# Design review: a minibinder for a Levilactobacillus flavin-nucleotide-binding protein

The starting design is a 64-residue helical minibinder with no reliably predicted position on its target, a flavin-nucleotide-binding protein from Levilactobacillus. All structures and binding changes here are computed, not measured.

Target, possibly one domain of the protein: MHQPQSAVTDFTQIRHFIQDGHVLNLALNNGTYPYVVPVNYGYIFDSDQTLHLYVHGAPVGQKRDLIAHDPHVAFSIVADQAFEHSANSCTYWFKSVLGTGLATLLTDRPAKELALQRLLQHEAGDQAHLDLSGKNLDHLGAIRIDVTHLTAKQHQPQS

Starting design: MEEVRRRIRELAEEFIPNPEARESYLGFAEDFLKDIDKKPPEERAEDIALLFALLRGWRIGDDR

Modelled complex:
């Protein structure tokens, strides 16, 4: 069996790809044509290395309606995209992750707090912290995606 | 902090075209902002960062 040179199977590298990305393209079942929406995300890797993703939004909207109907989702994350060219060559650099998961509309307060905390930490750094005590979270829509499978690829410059 | 409130309202109008979603976000944001001047500076900064991070999420994925 021939394995493509761009495949990434090392967990540490995959974790870095998830950390380095900022936008996740979320694909939802919608009948004939899928619905695809870009989102910011937070994430956790469990002790067994299972990936969980967190997405926020309004408590209403099309992605929430579709998830309530069918929780099976797919996603992609692309990072470090660059195109280089010269008189004799063109090269496209990237890191990418593709995956599938089960989406849950979060309704309990501890789950919503965790989602918001992870979203902030992904964008602002691991030291960022929220004190959400006393805040009304009823108008916040949060979604957790429990990843069932993922693959990763890269093409990066060699020194 | 009145400048922060003004900026959040401006961005919410720009990024959240659905009126119900926009009012939901603004209501959530006001819970953080009503006592913002009474908070320690570090906690205030993190609350503000959250409010802008949520706005950025809507800018990217304008859900219909």
């Amino acid at each position: 069996m021939h394995q493509p040179q761009s495949a990434v199977t090392d967990f540490t590298q995959i974790r870095h790809f998830i950390q380095d990305g900022h936008v996740l393209n979320l694909a939802l079942n919608n009948g004939t044509y899928p619905y695809v929406v870009p989102v910011n995300y937070g994430y956790i890797f469990d002790s067994d290395q299972t990936l969980h993703l967190y997405v926020h939004g309004a408590p209403v909207g099309q992605k929430r309606d579709l998830i309530a109907h069918d929780p099976h989702v797919a996603f992609s994350i692309v990072a470090d995209q660059a195109f280089e060219h010269s008189a004799n060559s063109c090269t496209y650099w990237f890191k990418s992750v593709l995956g599938t998961g089960l989406a849950t509309l979060l309704t309990d307060r501890p789950a919503k707090e965790l989602a918001l905390q992870r979203l902030l930490q992904h964008e602002a750094g691991d030291q960022a912290h929220l004190d959400l005590s006393g805040k009304n979270l009823d108008h916040l829509g949060a979604i957790r995606i429990d990843v069932t499978h993922l693959t990763a690829k890269q093409h990066q410059p060699q020194s | 902090m009145e400048e922060v409130r003004r900026r959040i309202r401006e961005l919410a109008e720009e990024f959240i075209p659905n009126p119900e979603a926009r009012e939901s976000y603004l209501g959530f944001a006001e819970d953080f902002l009503k006592d913002i001047d009474k908070k320690p500076p570090e906690e205030r900064a993190e609350d503000i960062a959250l409010l802008f991070a949520l706005l950025r999420g809507w800018r990217i994925g304008d859900d219909r």

Each round mutates the reference, the best design so far, and is judged against it.

## The binder's C-terminal loop and helices

Round 1. The I60→V variant, set against the reference, is predicted to be an equivalent binder. Valine shortens this loop side chain by one carbon, but neither version docks clearly enough to interpret. The reference stays.

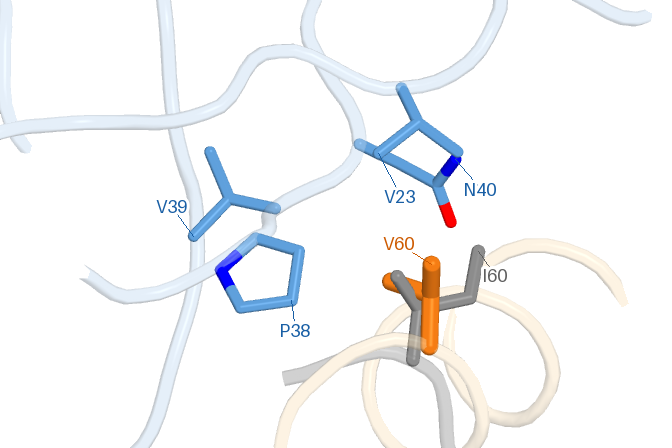
I60→V by target V23, P38, V39 and N40, with the old side chain gray, the new one orange and target residues blue. Each close-up shows one of several predicted models, with close polar atoms joined by dashes; the text follows the consensus of the predictions, so the two can differ.

Round 2. In the D63→T variant, the modelled interaction is about the same. The loop gives up a negative charge, and threonine finds no consistent partner on the target. The mutation is set aside.

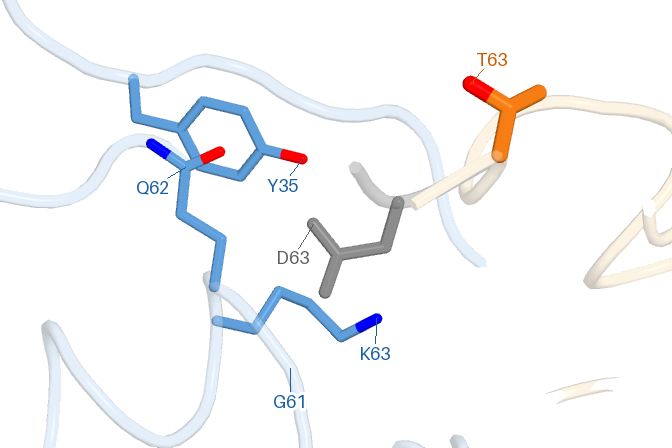
D63→T with target Y35, G61, Q62 and K63.

Round 3. L54→F yields a binder computed to be equivalent to the reference. An aromatic ring on helix 3 leaves the placement unresolved, so leucine stays.

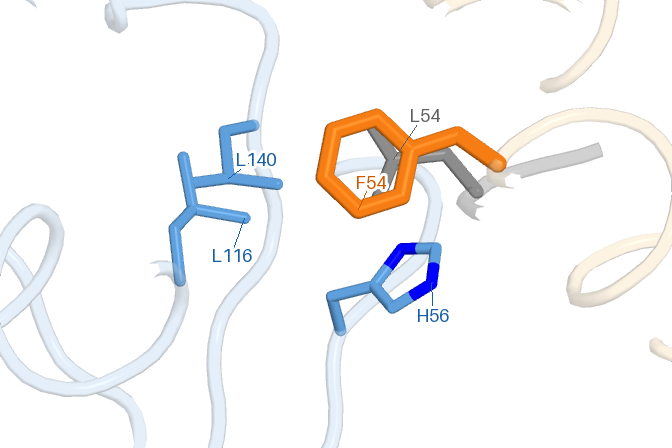
L54→F with target H56, L116 and L140.

Round 4. The I60→T variant's affinity is estimated to be close to the reference's. Threonine keeps the branching and adds a hydroxyl, but docking remains uncertain. Isoleucine is retained.

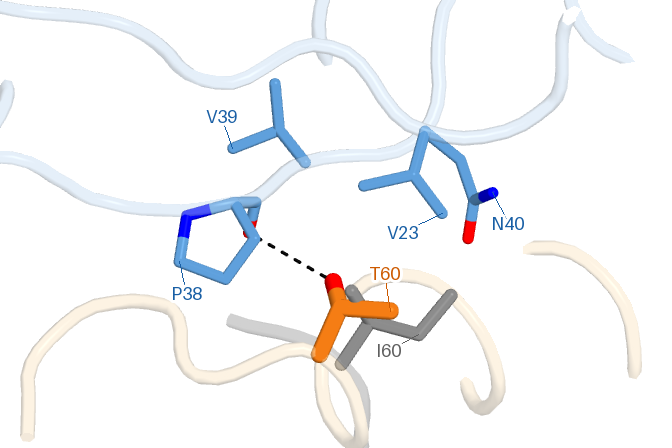
I60→T with target V23, P38, V39 and N40.

Round 5. Introducing S24→A leaves predicted affinity about level. Alanine generally suits a helix, yet placing it in helix 2 produces no definite binding mode. The starting design remains the reference.

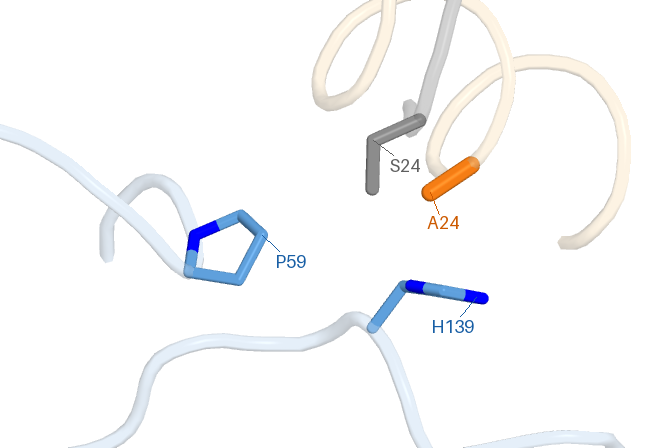
S24→A with target P59 and H139.

## The surface around target H56 to V60

Round 6. Modelled engagement of the target by the G57→S variant intensifies. The previously unplaced binder now has a defined position, with S57 on helix 3 resting against target N40 and hydrogen bonding to target H56. Those contacts may help, as may replacing a flexible glycine within a helix. This variant becomes the reference.

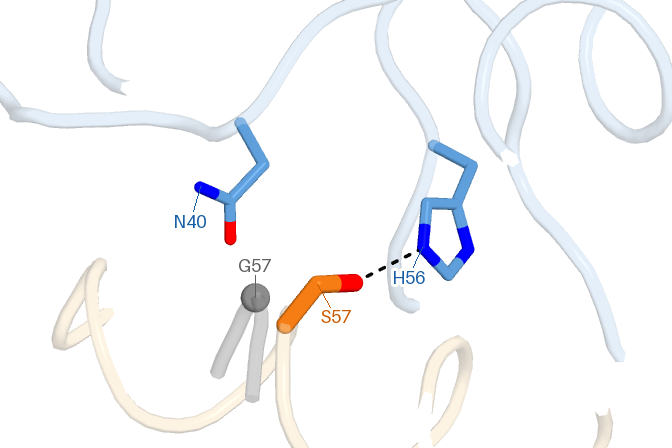
G57→S with target N40 and H56.

Round 7. The E46→K/W58→F variant, set against the reference, is predicted to be a far stronger binder. Both sites are on helix 3, and position 46 makes no lasting target contact with either charge. F58 lies against target H56, G57 and A58 as tryptophan does, without its hydrogen bond to H56.

Elsewhere, binder Y25 gains contact with target L140, and binder F28 with target L132. Binder S24 trades packing against target H139 for a hydrogen bond to its backbone. Binder S57 leaves target N40, and the backbone of binder F32 loses its bond to target K135. The smaller ring may let helix 2 settle onto the leucines, though neither mutation is tested alone. Both are carried forward.

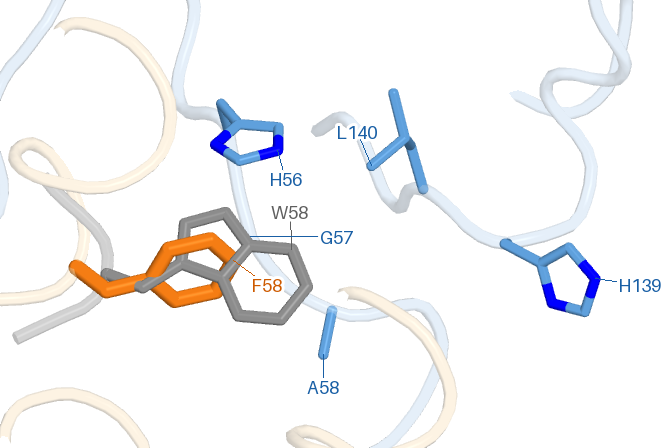
W58→F with target H56, G57, A58, H139 and L140.

Round 8. With S24→A on this reference, the predicted interaction is preserved. Alanine still touches target P59 and replaces the hydrogen bond to target H139 with packing, apparently an even exchange. Serine stays.

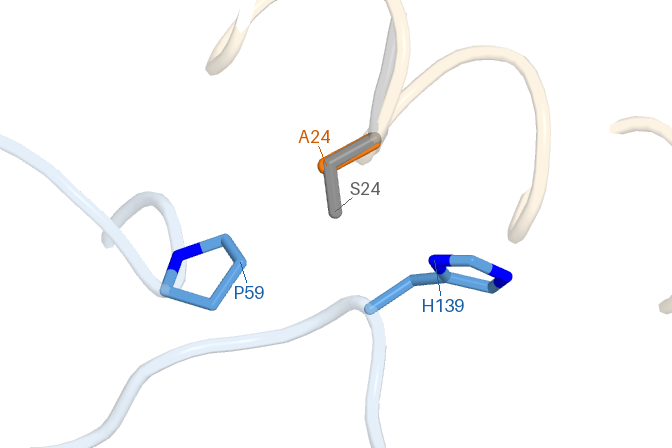
S24→A beside target P59 and H139.

Round 9. A21→V yields a binder predicted to be far looser. Alanine on helix 2 grazes target A58 and V60, whereas valine presses against A58. The backbone of binder R64 loses its hydrogen bond to target Y35, and binder D47 moves away from target D131. These distant changes suggest that the added bulk shifts the whole binder. The mutation is dropped.

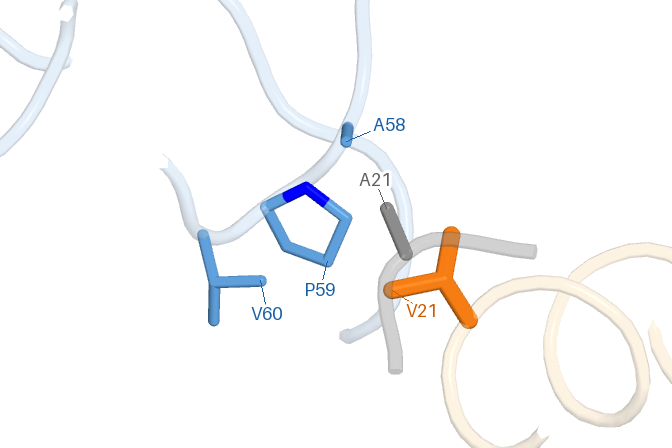
A21→V with target A58, P59 and V60.

Round 10. The F58→Y/R64→Q variant's affinity is estimated to be close to the reference's. Tyrosine keeps the ring's packing and adds a hydrogen bond to target H56. At the binder's terminus, glutamine retains the backbone bond to target Y35 but loses arginine's packing there and its bond to target Q62. Binder Y25 also leaves target L140, and binder S57 loses its bond to target H56. Gains and losses may cancel, and neither mutation is kept.

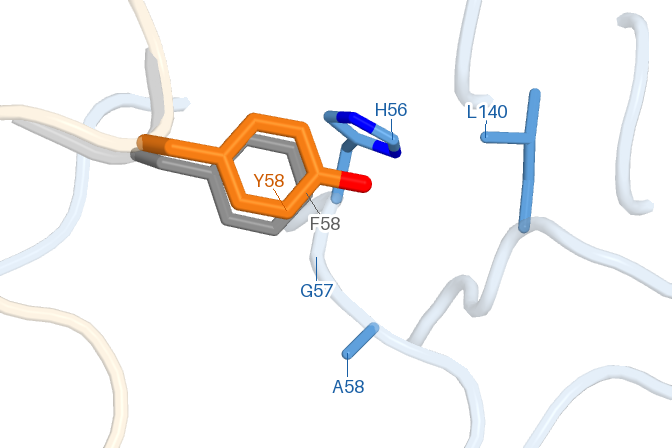
F58→Y with target H56, G57, A58 and L140.

## The binder's tail and helix contacts

Round 11. Introducing Y25→M/R64→W lowers predicted affinity. Methionine on helix 2 maintains contact with target L140. Tryptophan only brushes target G61 and Q62, giving up arginine's hold on target Y35 and its bond to Q62. Binder F32 stops packing against target K135, although the backbones of binder F32 and K34 gain bonds to it. A loosened tail is a plausible cause, but the mutations are not separated. Both are discarded.

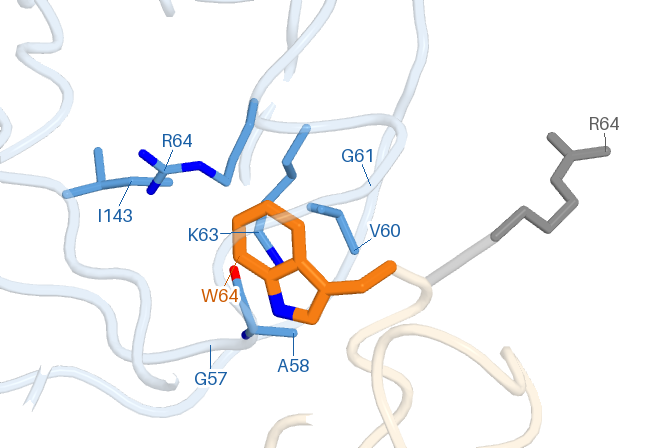
R64→W, with the old binder laid onto the new pose, near target G57, A58, V60, G61 and K63.

Round 12. Computed engagement by the L51→Y/R64→S variant wanes. Position 51 on helix 3 only skims target L130 with either side chain. Serine loses the target Y35 contacts and scarcely reaches target Q62. Contacts around target K135 rearrange, and binder K46 gains a bond to the backbone of target H129. Losing Y35 again accompanies a decline, though the new tyrosine could also contribute. The reference stands.

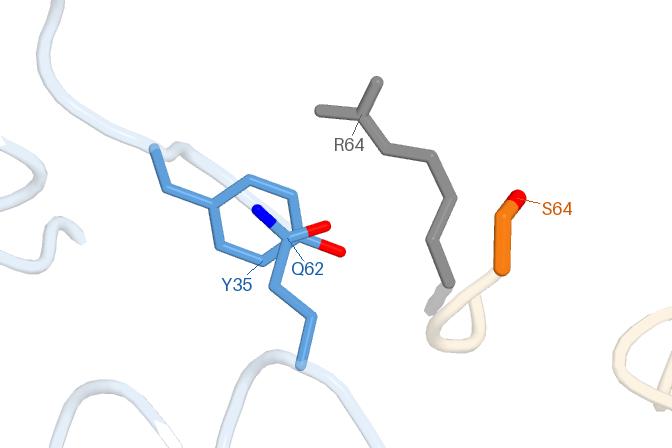
R64→S with target Y35 and Q62.

Round 13. The I60→V variant, set against the present reference, is modelled as an equivalent binder. Valine covers the same hydrophobic patch of target V23, P38 and V39, which seems to accept either side chain. Binder R64 loses its bond to target Q62 at no evident cost. Isoleucine stays.

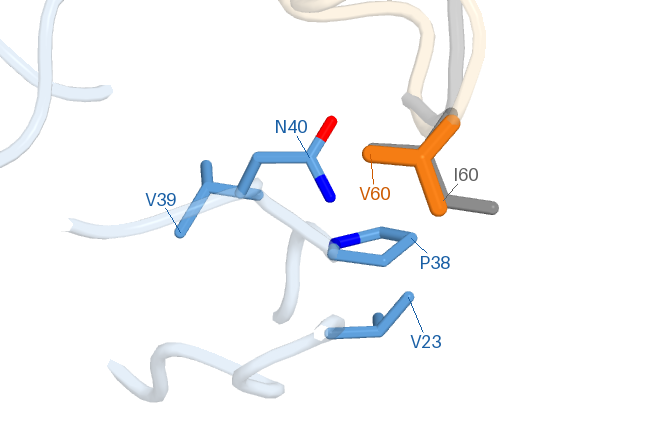
I60→V beside target V23, P38, V39 and N40.

Round 14. In the I60→L/D63→V variant, the predicted interaction is weakened. Leucine keeps the hydrophobic patch and also reaches target N40. Binder D63 nestles against target G61, Q62 and K63, hydrogen bonds to target Y35 and the backbones of Q62 and K63, and forms a salt bridge with K63. Valine sustains none of this, and binder R64 loses its backbone bond to Y35.

New links from binder D35 to target K135 and from binder D62 to target Y35 evidently do not compensate. The missing carboxylate is the likelier cause, though leucine is not tested alone. Neither mutation is kept.

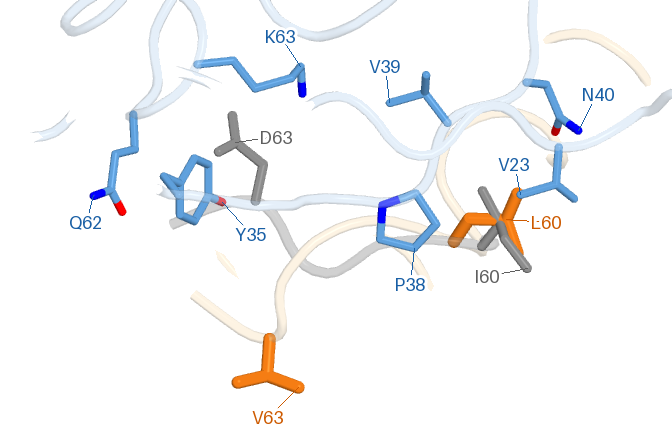
I60→L/D63→V with target V23, Y35, P38, V39, Q62 and K63.

## The helical face and target L120 to L140

Round 15. A53→S yields a binder expected to match the reference. Alanine on helix 3 lightly touches target L120, and serine brushes both L120 and A124, suggesting a peripheral site. Binder F32 loses its packing against target K135, and binder R64 its bond to target Q62. Alanine is retained.

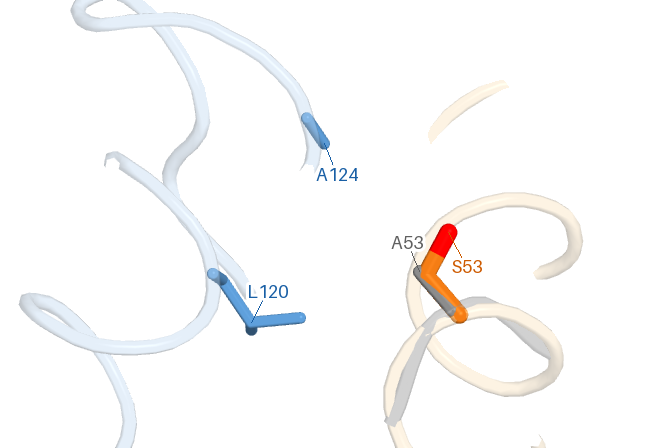
A53→S with target L120 and A124.

Round 16. The D47→Q variant's affinity is estimated to be higher than the reference's. Aspartate on helix 3 puts a negative charge close to target D131. Neutral glutamine instead hydrogen bonds to the backbones of target H129 and D131 and lies against L130 and D131, probably turning a repulsion into a useful contact. Binder D35 gains a salt bridge with target K135, while binder F32 loses its packing there. This variant becomes the reference.

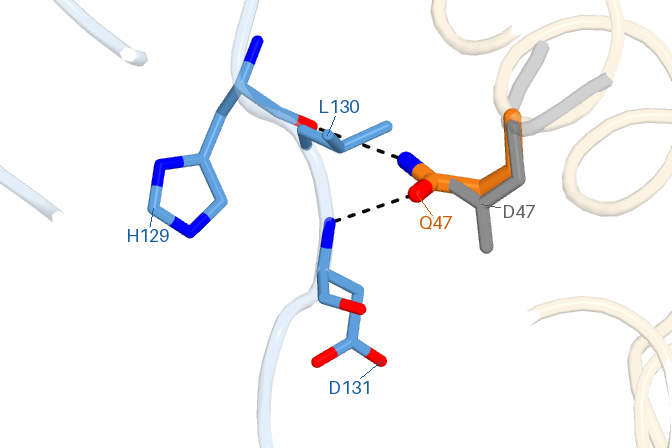
D47→Q with target H129, L130 and D131.

Round 17. Introducing F58→Y alone keeps predicted affinity about the same. Tyrosine adds a hydrogen bond to target H56 but no longer meets target A58, and binder Y25 leaves target L140. The exchange appears neutral, and phenylalanine stays.

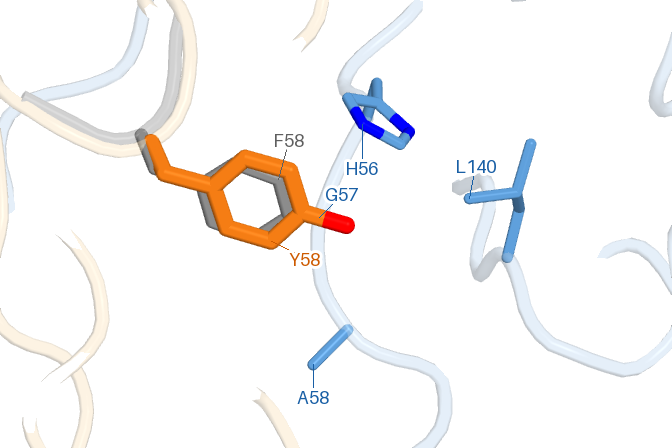
F58→Y beside target H56, G57, A58 and L140.

Round 18. Modelled engagement by the F28→Y variant wanes. The helix 2 ring still rests on target L132 and L140 and now also meets target H139, so the contacts do not explain the decline. Burying a hydroxyl beside leucines may be costly. The mutation is dropped.

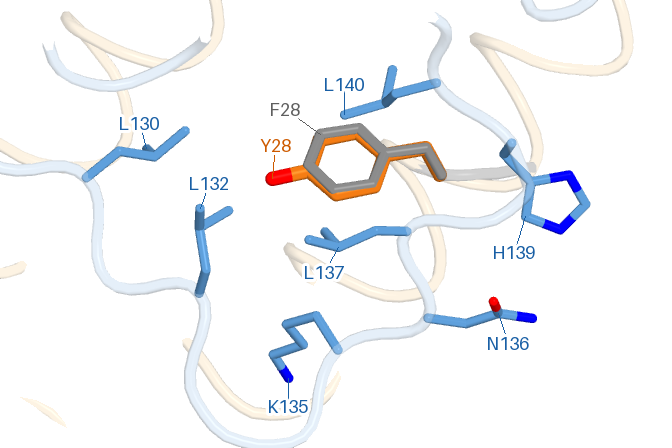
F28→Y with target L132, H139, L140 and nearby loop residues.

## The whole interface

The best design comes from round 16 and carries E46→K/D47→Q/G57→S/W58→F. It is predicted to bind far better than the start, with a confidently modelled interface.

Final design: MEEVRRRIRELAEEFIPNPEARESYLGFAEDFLKDIDKKPPEERAKQIALLFALLRSFRIGDDR

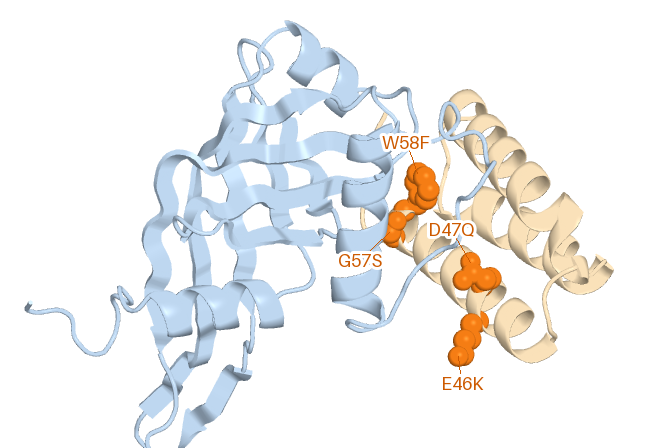
The final complex, with the target pale blue, the binder pale orange and side chains that differ from the start as orange spheres.

The predictions favor a hydrophobic centre on binder helices 2 and 3. Y25, F28 and F32 cover target L140, L132 and L130, while binder L50 meets target H129 and L130, and binder L54 meets target H56, L116 and L120. Binder position 58 takes phenylalanine or tyrosine against target H56 and G57. Serine is favored over glycine at binder position 57, although its initial contacts do not persist in the final model.

Around that centre, the predictions favor matched polar groups. Binder Q47 bonds to the target backbone, and binder K39 and D35 pair with target D131 and K135, respectively. In the binder's tail, they favor isoleucine or valine at 60, aspartate at 63 for the target loop around K63, and a residue at 64, such as arginine or glutamine, that preserves the backbone bond to target Y35.

They argue against valine's extra bulk at binder position 21, a hydroxyl on the ring at 28 and a negative charge at 47. Valine at 63 and tryptophan or serine at 64 also look unfavorable, though that evidence comes only from paired mutations.